# Minibinder mutations against a DUF3077 domain-containing protein

Target, a DUF3077 domain-containing protein: MTEKDTAAADADNEQQRLADLAEIGDVDLSQYAPGTFGCHEAMHTASIMLDMTDDQLLQHPAILSNPDFYRLAGEVHEALFALYQAIGEKHLVD

Starting binder: MSLGKYSIEELIEYALHEGRRIVKAGTSPRYTRRETIKRIEWHYMYLAKQFSDNPEIVKLLKKLEKIDIKTFLKLKKEREEREQ

In silico complex, binder last:
Amino acid sequence: MTEKDTAAADADNEQQRLADLAEIGDVDLSQYAPGTFGCHEAMHTASIMLDMTDDQLLQHPAILSNPDFYRLAGEVHEALFALYQAIGEKHLVD
Amino acid sequence: MSLGKYSIEELIEYALHEGRRIVKAGTSPRYTRRETIKRIEWHYMYLAKQFSDNPEIVKLLKKLEKIDIKTFLKLKKEREEREQ
Repeated sequence: MTEKDTAAADADNEQQRLADLAEIGDVDLSQYAPGTFGCHEAMHTASIMLDMTDDQLLQHPAILSNPDFYRLAGEVHEALFALYQAIGEKHLVD
Repeated sequence: MSLGKYSIEELIEYALHEGRRIVKAGTSPRYTRRETIKRIEWHYMYLAKQFSDNPEIVKLLKKLEKIDIKTFLKLKKEREEREQ
């Protein structure tokens, strides 16, 4: 991806994020800030998903038998683990 | 801190169940020992913050953390030996 394509993808992602935010309506966002139970729910969900990706997808014969599928599933796990860590770093601040 | 949403018993049950899940999942060769220990520590750090006004529960959570780390290290070693 060129630098211009990355900037366009980032802008598209931000537009989608704002649209999704508007769609949830009257949610009190302060209940989901780092350190809250709402943020913990997100961290917990990410933790389950990354472990299921490892235990289910990365051990699945259909994935294991295809190097491209295995590489992609590994990238999914890496992204989920990075998300989990990013949430944890902000959520669990001393 | 909202303890009114869940009873203390429900929170302890969650702590034990989630701690055990992290321990078992963490034995995977995809995770280093340090990564899983950090995940266990984060789990109990969150809970200790929720119960910071109750020293008895904080003491229990610290004990559970040590138990989970010890159990994890035992299970990780056993899995590595089984899969060699």

All structures were computed rather than measured, so every effect on binding is a prediction.

## Trial 1

The binder mutations were arginine 39 to valine and tyrosine 46 to glutamate, both in helix 2. Arg39 had hydrogen-bonded to the target's Ser47, formed a salt bridge with Asp51 and rested against Tyr84; Tyr46 had met the target's His40, His91 and Leu92.

The result was a large predicted loss against the starting design, which remained the reference. No reliable pose emerged, but removing both a charge pair and an aromatic ring was a plausible cause.

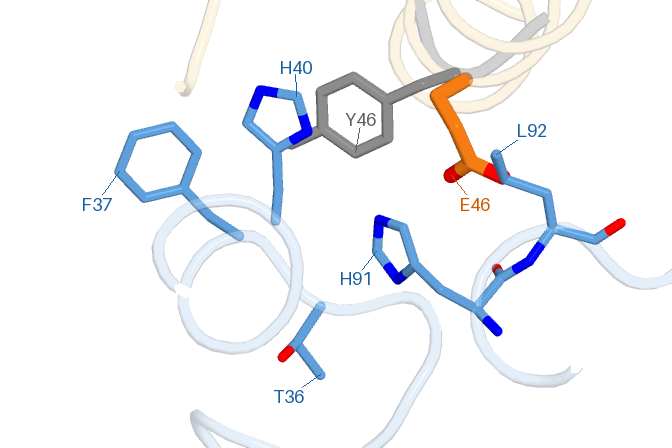
Tyrosine 46 to glutamate, overlaid on the earlier pose, with the old side chain gray, the new one orange and target residues including His40, His91 and Leu92 blue. The close-ups each come from a single predicted structure, whose polar contacts are dashed; the text follows the consensus of the predictions, so the two can differ.

## Trial 2

Arginine 21 to leucine, in binder helix 1, accompanied arginine 39 to phenylalanine. Both arginines had bonded to the target's Ser47 and Asp51, and Arg21 also touched the target's Ile48.

The variant scored far below the reference. Its placement was uncertain, perhaps because hydrophobic replacements left the target's Asp51 without a positive partner.

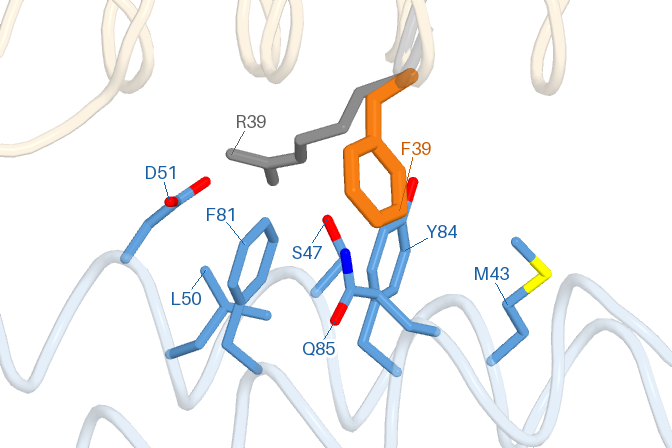
Arginine 39 to phenylalanine, overlaid on the earlier pose, near target Ser47, Asp51 and Tyr84.

## Trial 3

This trial changed tyrosine 14 to leucine in helix 1 and arginine 30 to tyrosine in the following loop. Tyr14 had hydrogen-bonded to the target's His40 and His44. Arg30 had paired with the target's Asp54, bonded to Tyr70 and lain against Leu58 and His77.

The pair was predicted to be highly damaging, with no dependable pose. Leucine lacks the hydroxyl and tyrosine the charge that probably supported those polar contacts.

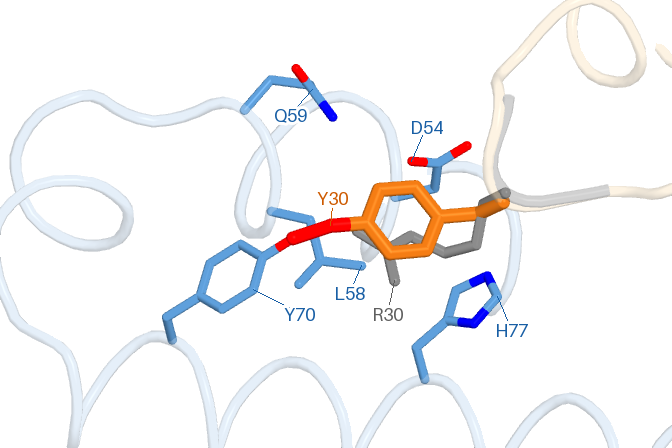
Arginine 30 to tyrosine, with target Asp54, Leu58, Tyr70 and His77.

## Trial 4

Helix 2 received tryptophan 42 to histidine and glutamine 50 to threonine. Trp42 had covered the target's Met43, Tyr84, Gln85, Gly88, Glu89 and Leu92, while Gln50 had no stable contact.

The variant came out behind in the prediction. Its pose was unresolved, though a smaller, more polar ring would likely cover this broad patch poorly.

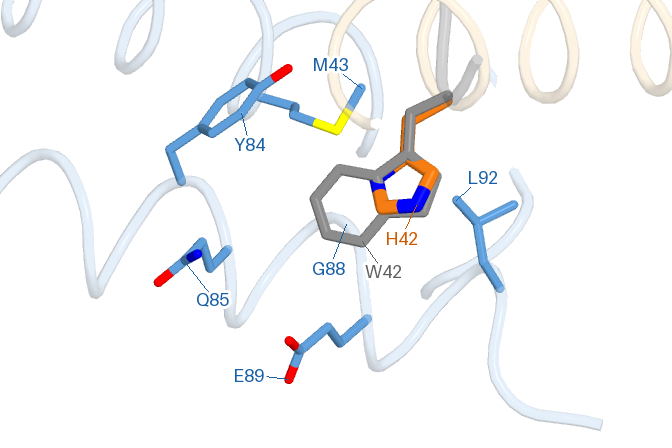
Tryptophan 42 to histidine, with target Met43, Tyr84, Gly88 and Leu92.

## Trial 5

Arginine 34 to lysine, at a helix 2 position without lasting target contact, was combined with tryptophan 42 to tyrosine, on the patch around the target's Gly88.

A predicted loss followed. Lys34 stayed unengaged, and Tyr42 kept the target's Tyr84, Gly88 and Leu92 but lost Met43, Gln85 and Glu89. Reduced coverage probably outweighed new contacts nearby, including a hydrogen bond from binder Tyr46 to target His91.

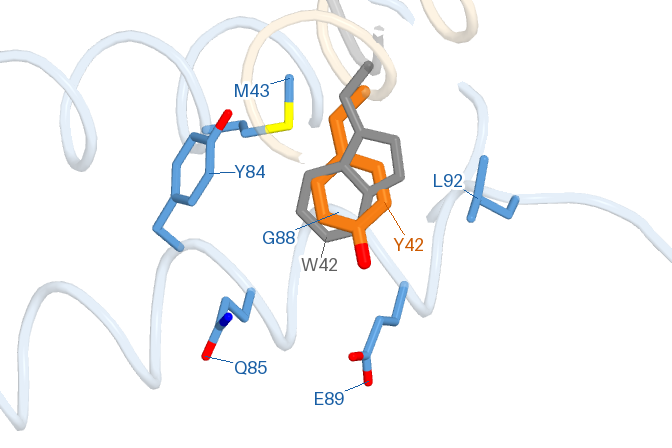
Tryptophan 42 to tyrosine, with target Met43, Tyr84, Gln85 and Glu89.

## Trial 6

The binder took arginine 39 to glutamate, at the salt bridge with target Asp51, and glutamine 50 to phenylalanine, at a position without steady contact.

It scored far below the reference and could not be placed reliably. A negative charge facing the target's aspartate would be expected to repel it.

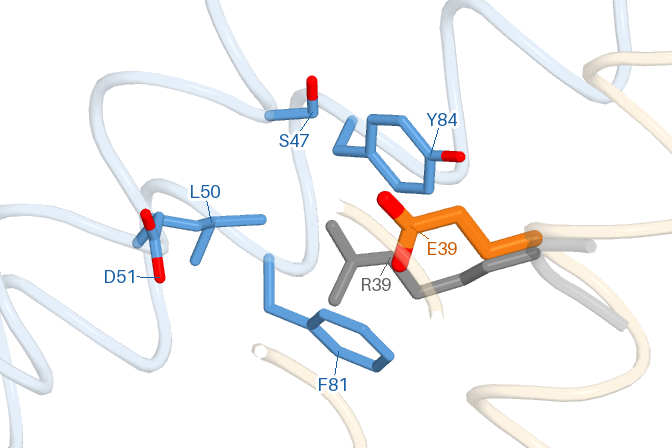
Arginine 39 to glutamate, with target Ser47, Asp51 and Tyr84.

## Trial 7

Histidine 43 to asparagine and lysine 49 to arginine both fell in helix 2. His43 had no persistent contact, and Lys49 had hydrogen-bonded to the backbone of target Val93.

This gave a predicted gain and became the reference. Asn43 hydrogen-bonded to the target's His44, while Arg49 lay against target Leu92 and bonded to its backbone. Elsewhere, binder Leu11 reached target Phe37, though binder Tyr14 lost its bond to target His40. Either mutation may have helped by improving the local fit.

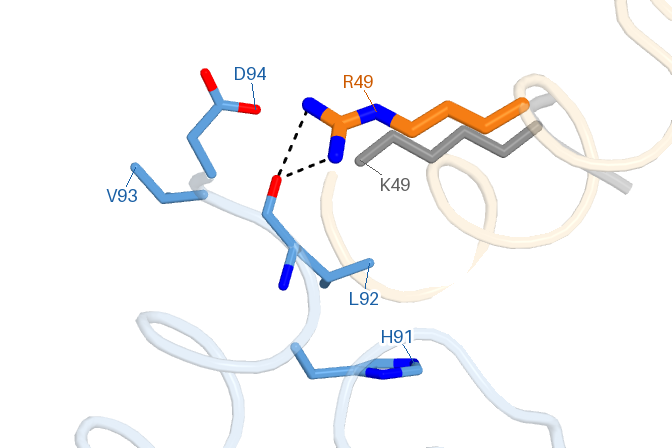
Lysine 49 to arginine, with target His91, Leu92, Val93 and Asp94.

## Trial 8

The mutations were tyrosine 14 to threonine, serine 28 to leucine, tyrosine 31 to lysine and arginine 49 to histidine. On the target, Tyr14 had touched Phe37 and His44, and Arg49 had held Leu92. From the binder loop, Ser28 had bonded to target Asp54, and Tyr31 to target Asp51 and His77 while contacting Leu50.

The predicted loss was large. With no trustworthy pose, the lost rings and hydrogen bonds could only be suspected collectively.

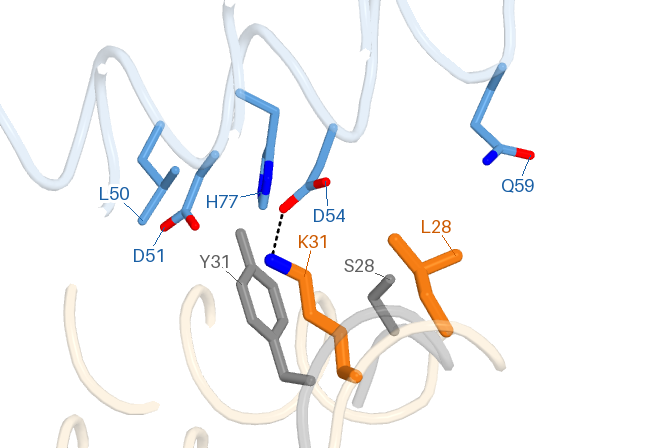
Tyrosine 31 to lysine and serine 28 to leucine, with target Leu50, Asp51, Asp54 and His77.

## Trial 9

Tyrosine 46 to phenylalanine came with leucine 47 to phenylalanine. Tyr46 had contacted the target's Thr36, Phe37, His40 and His91 and bonded to the Phe37 backbone; Leu47 had no steady partner.

The pair was predicted to be advantageous and was carried forward. Phe46 kept the packing without the hydrogen bond, and Phe47 reached the target's Phe37 and His40. Added aromatic contact was the likely benefit, although neither mutation was tested alone.

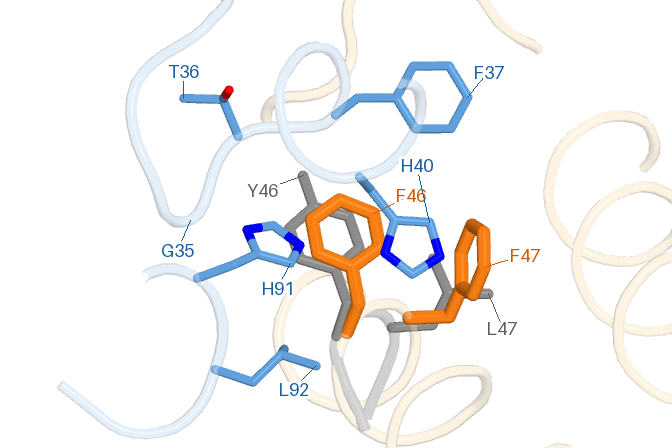
Tyrosine 46 and leucine 47, each to phenylalanine, with target Thr36, Phe37, His40 and His91.

## Trial 10

This trial combined tyrosine 6 to phenylalanine, leucine 11 to phenylalanine, glutamate 18 to arginine and tryptophan 42 to tyrosine. Tyr6 and Leu11 had touched target Phe37, with Tyr6 also bonding to target Glu41. Glu18 had rested on target His44, and Trp42 on its usual patch.

The variant fell far behind in the prediction, without a credible pose. The missing hydroxyl, reversed charge or smaller ring could each have contributed.

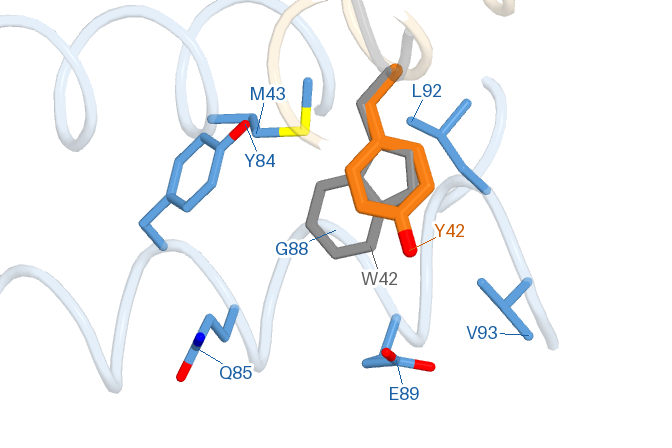
Tryptophan 42 to tyrosine, overlaid on the earlier pose, near target Met43, Tyr84 and Leu92.

## Trial 11

Tryptophan 42 to threonine and phenylalanine 46 to alanine replaced the binder rings that spanned the target from Tyr84 to Phe37.

The prediction showed a large loss. Thr42 retained only the target's Met43 and Leu92, and Ala46 only His40. These short side chains presumably left too much surface uncovered, despite new contacts from binder Arg39 and Gln50.

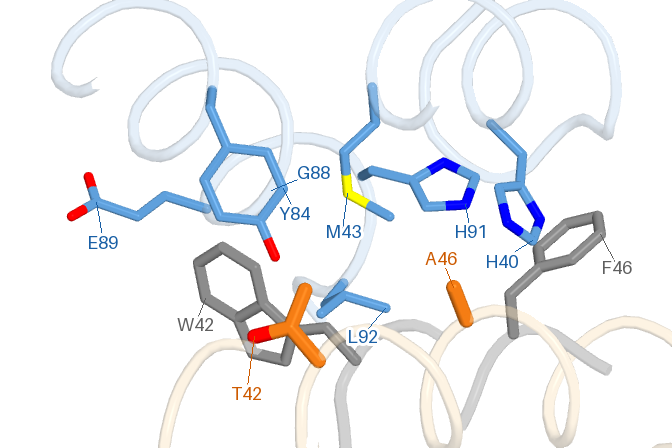
Tryptophan 42 to threonine and phenylalanine 46 to alanine, with target His40, Met43 and Leu92.

## Trial 12

Helix 2 took lysine 38 to glutamate, tryptophan 42 to tyrosine, phenylalanine 46 to isoleucine and phenylalanine 47 to histidine. Lys38 had grazed the target's Gln85 and Glu89, Trp42 had covered the adjoining patch, and both phenylalanines had met target Phe37 and His40.

The set was predicted to be severely damaging, and its pose was uncertain. Diminished aromatic packing and a new negative charge near target Glu89 were possible reasons.

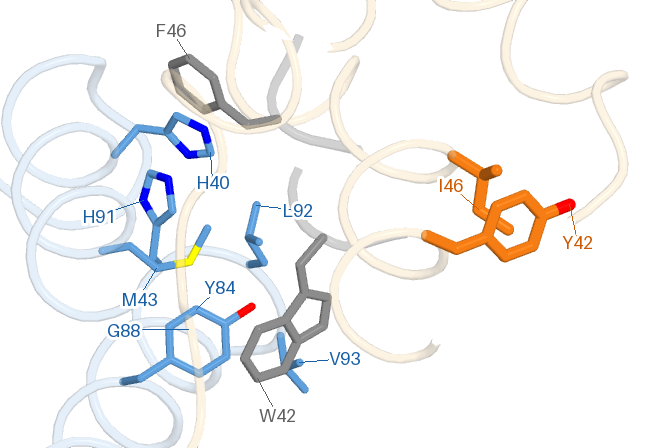
Tryptophan 42 to tyrosine and phenylalanine 46 to isoleucine, overlaid on the earlier pose, near target His40, Tyr84 and Leu92.

## Trial 13

The mutations were tyrosine 6 to phenylalanine, tyrosine 14 to leucine, arginine 21 to lysine and tryptophan 42 to methionine. The tyrosines had touched target Phe37 and bonded to Glu41 and His44, respectively. Arg21 had engaged target Ser47, Ile48 and Asp51, and Trp42 the surface around target Gly88.

The variant scored far below the reference, with no convincing placement. Lysine preserved the charge, but lost hydroxyls and reduced bulk may have mattered more.

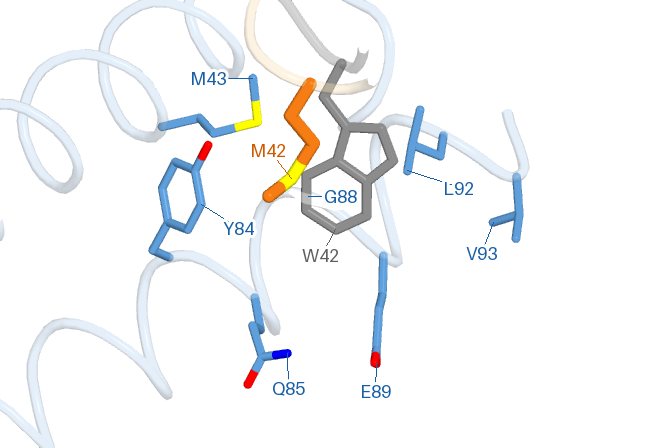
Tryptophan 42 to methionine, with target Met43, Tyr84, Gly88 and Leu92.

## Trial 14

Methionine 1 to glycine and valine 23 to alanine altered residues without stable target contact. Alongside came lysine 38 to glutamine and methionine 45 to leucine; Lys38 had brushed target Gln85 and Glu89, and Met45 had touched target Leu92.

The variant came out ahead in the prediction and became the reference. Gly1 made backbone hydrogen bonds with the target's Tyr32 and Glu41, and Gln38 bonded to target Gln85. Leu45 kept its predecessor's contact, Ala23 made none, and binder Tyr31 regained target Phe81. The new hydrogen bonds may have contributed, but no mutation was isolated.

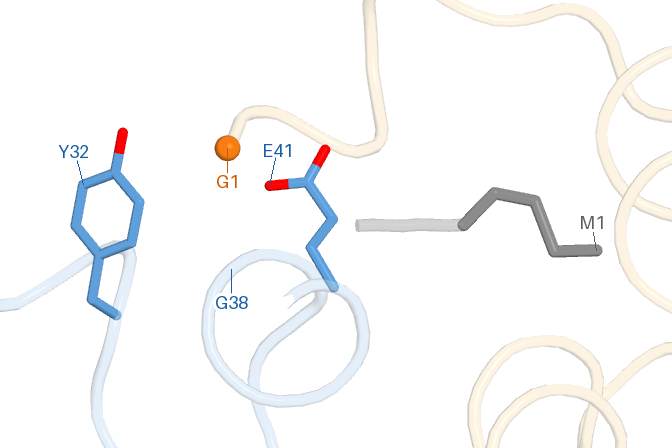
Methionine 1 to glycine, with the old binder overlaid on the new pose, near target Tyr32, Gly38 and Glu41.

## Trial 15

Tryptophan 42 to tyrosine, on the patch around target Gly88, was paired with phenylalanine 51 to leucine, at a helix 2 position lacking steady contact.

A large predicted loss resulted. Tyr42 missed the target's Gln85 and Glu89, Leu51 stayed unengaged, and binder Leu11, Arg21 and Tyr31 each lost some packing. The smaller side chains may have loosened the wider fit.

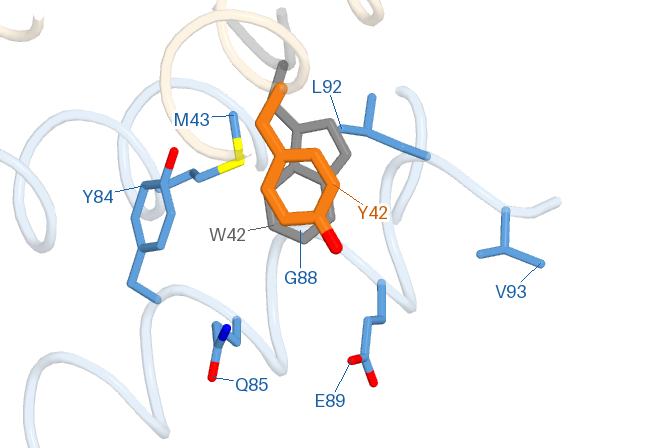
Tryptophan 42 to tyrosine, with target Tyr84, Gln85, Gly88 and Glu89.

## Trial 16

Isoleucine 22 to leucine, in helix 1, accompanied phenylalanine 46 to valine. Ile22 had skimmed target Ser47, and Phe46 had contacted target Thr36, Phe37, His40 and His91.

The design scored far below the reference. Leu22 remained marginal, Val46 reached only target His40, and binder Glu18 and Arg21 each lost a bond to target Ser47. As with alanine, position 46 appeared to miss its ring.

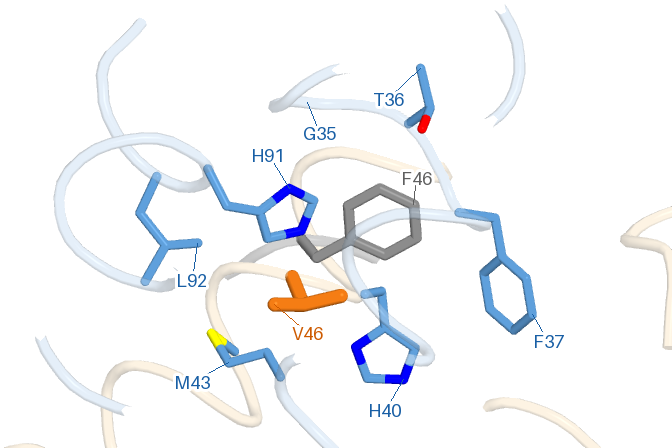
Phenylalanine 46 to valine, with target Thr36, Phe37, His40 and His91.

## Trial 17

This trial joined glutamate 18 to glutamine, arginine 30 to histidine, arginine 39 to glutamine and asparagine 43 to phenylalanine. Glu18 had bonded to target His44 and Ser47, the arginines had paired with target Asp54 and Asp51, and Asn43 had lightly touched target His40.

The combination was predicted to be very damaging. No pose was dependable, and removing the salt bridges was a likely contributor.

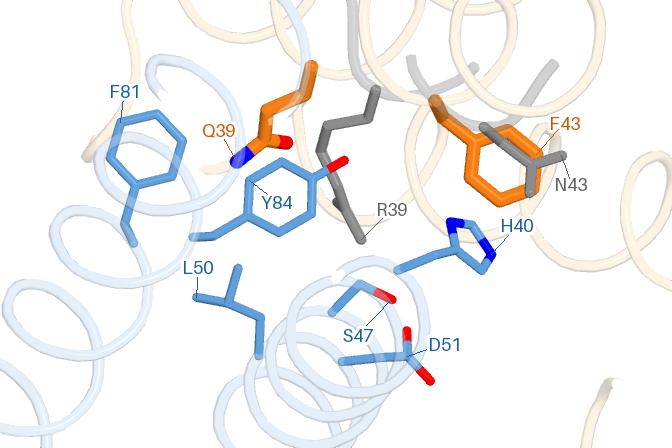
Arginine 39 to glutamine and asparagine 43 to phenylalanine, with target His40, Ser47, Asp51 and Tyr84.

## Trial 18

The mutations were glycine 1 to alanine, serine 28 to glutamine, glutamate 35 to glutamine and leucine 45 to lysine. Gly1 had bonded to target Tyr32 and Glu41, and Ser28 to target Asp54. Glu35 and Leu45 had touched target Phe81 and Leu92, respectively.

The variant came out behind in the prediction. Ala1 lost the bond to target Glu41, and Gln28 merely rested against target Asp54, while Gln35 and Lys45 kept their positions' partners. The lost hydrogen bonds may have outweighed additions such as a salt bridge between binder Arg49 and target Asp94.

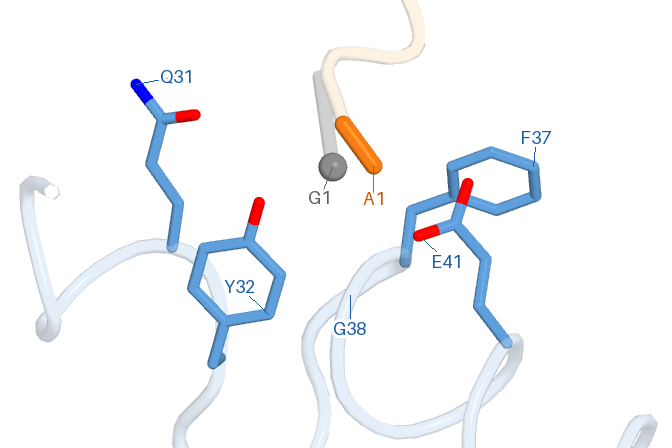
Glycine 1 to alanine, with target Tyr32, Phe37 and Glu41.

## Final design

The best design came from trial 14 and retained the mutations of trials 7 and 9. It scored far above the start, with a confidently predicted interface.

Final binder: GSLGKYSIEELIEYALHEGRRIAKAGTSPRYTRRETIQRIEWNYLFFARQFSDNPEIVKLLKKLEKIDIKTFLKLKKEREEREQ

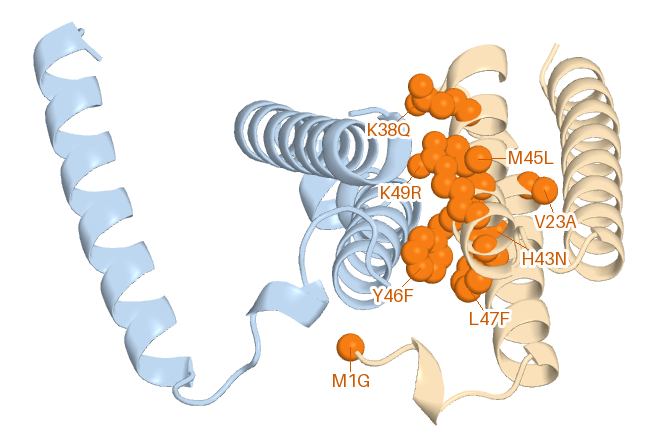
The final complex, with the target pale blue, the binder pale orange and side chains that differ from the start as orange spheres.

## What the predictions favored

The predictions favored large aromatic side chains on binder helix 2: tryptophan at 42 over the target's Met43, Tyr84, Gly88 and Leu92, and phenylalanines at 46 and 47 against its Phe37 and His40. They also favored arginines at binder positions 21 and 39 facing target Asp51, and at 30 facing target Asp54.

Around these, the best design placed hydrogen-bonding groups: Tyr14 and Glu18 at target His44, Ser28 at target Asp54, Tyr31 at target Asp51 and His77, Gln38 at target Gln85, and Arg49 at the target's Leu92 backbone.

The changes to avoid were shrinking position 42, removing the ring at 46, and replacing the arginines near the target's aspartates. Every predicted gain included new contacts from previously unengaged positions, but because mutations always came in groups, individual preferences remained inferences.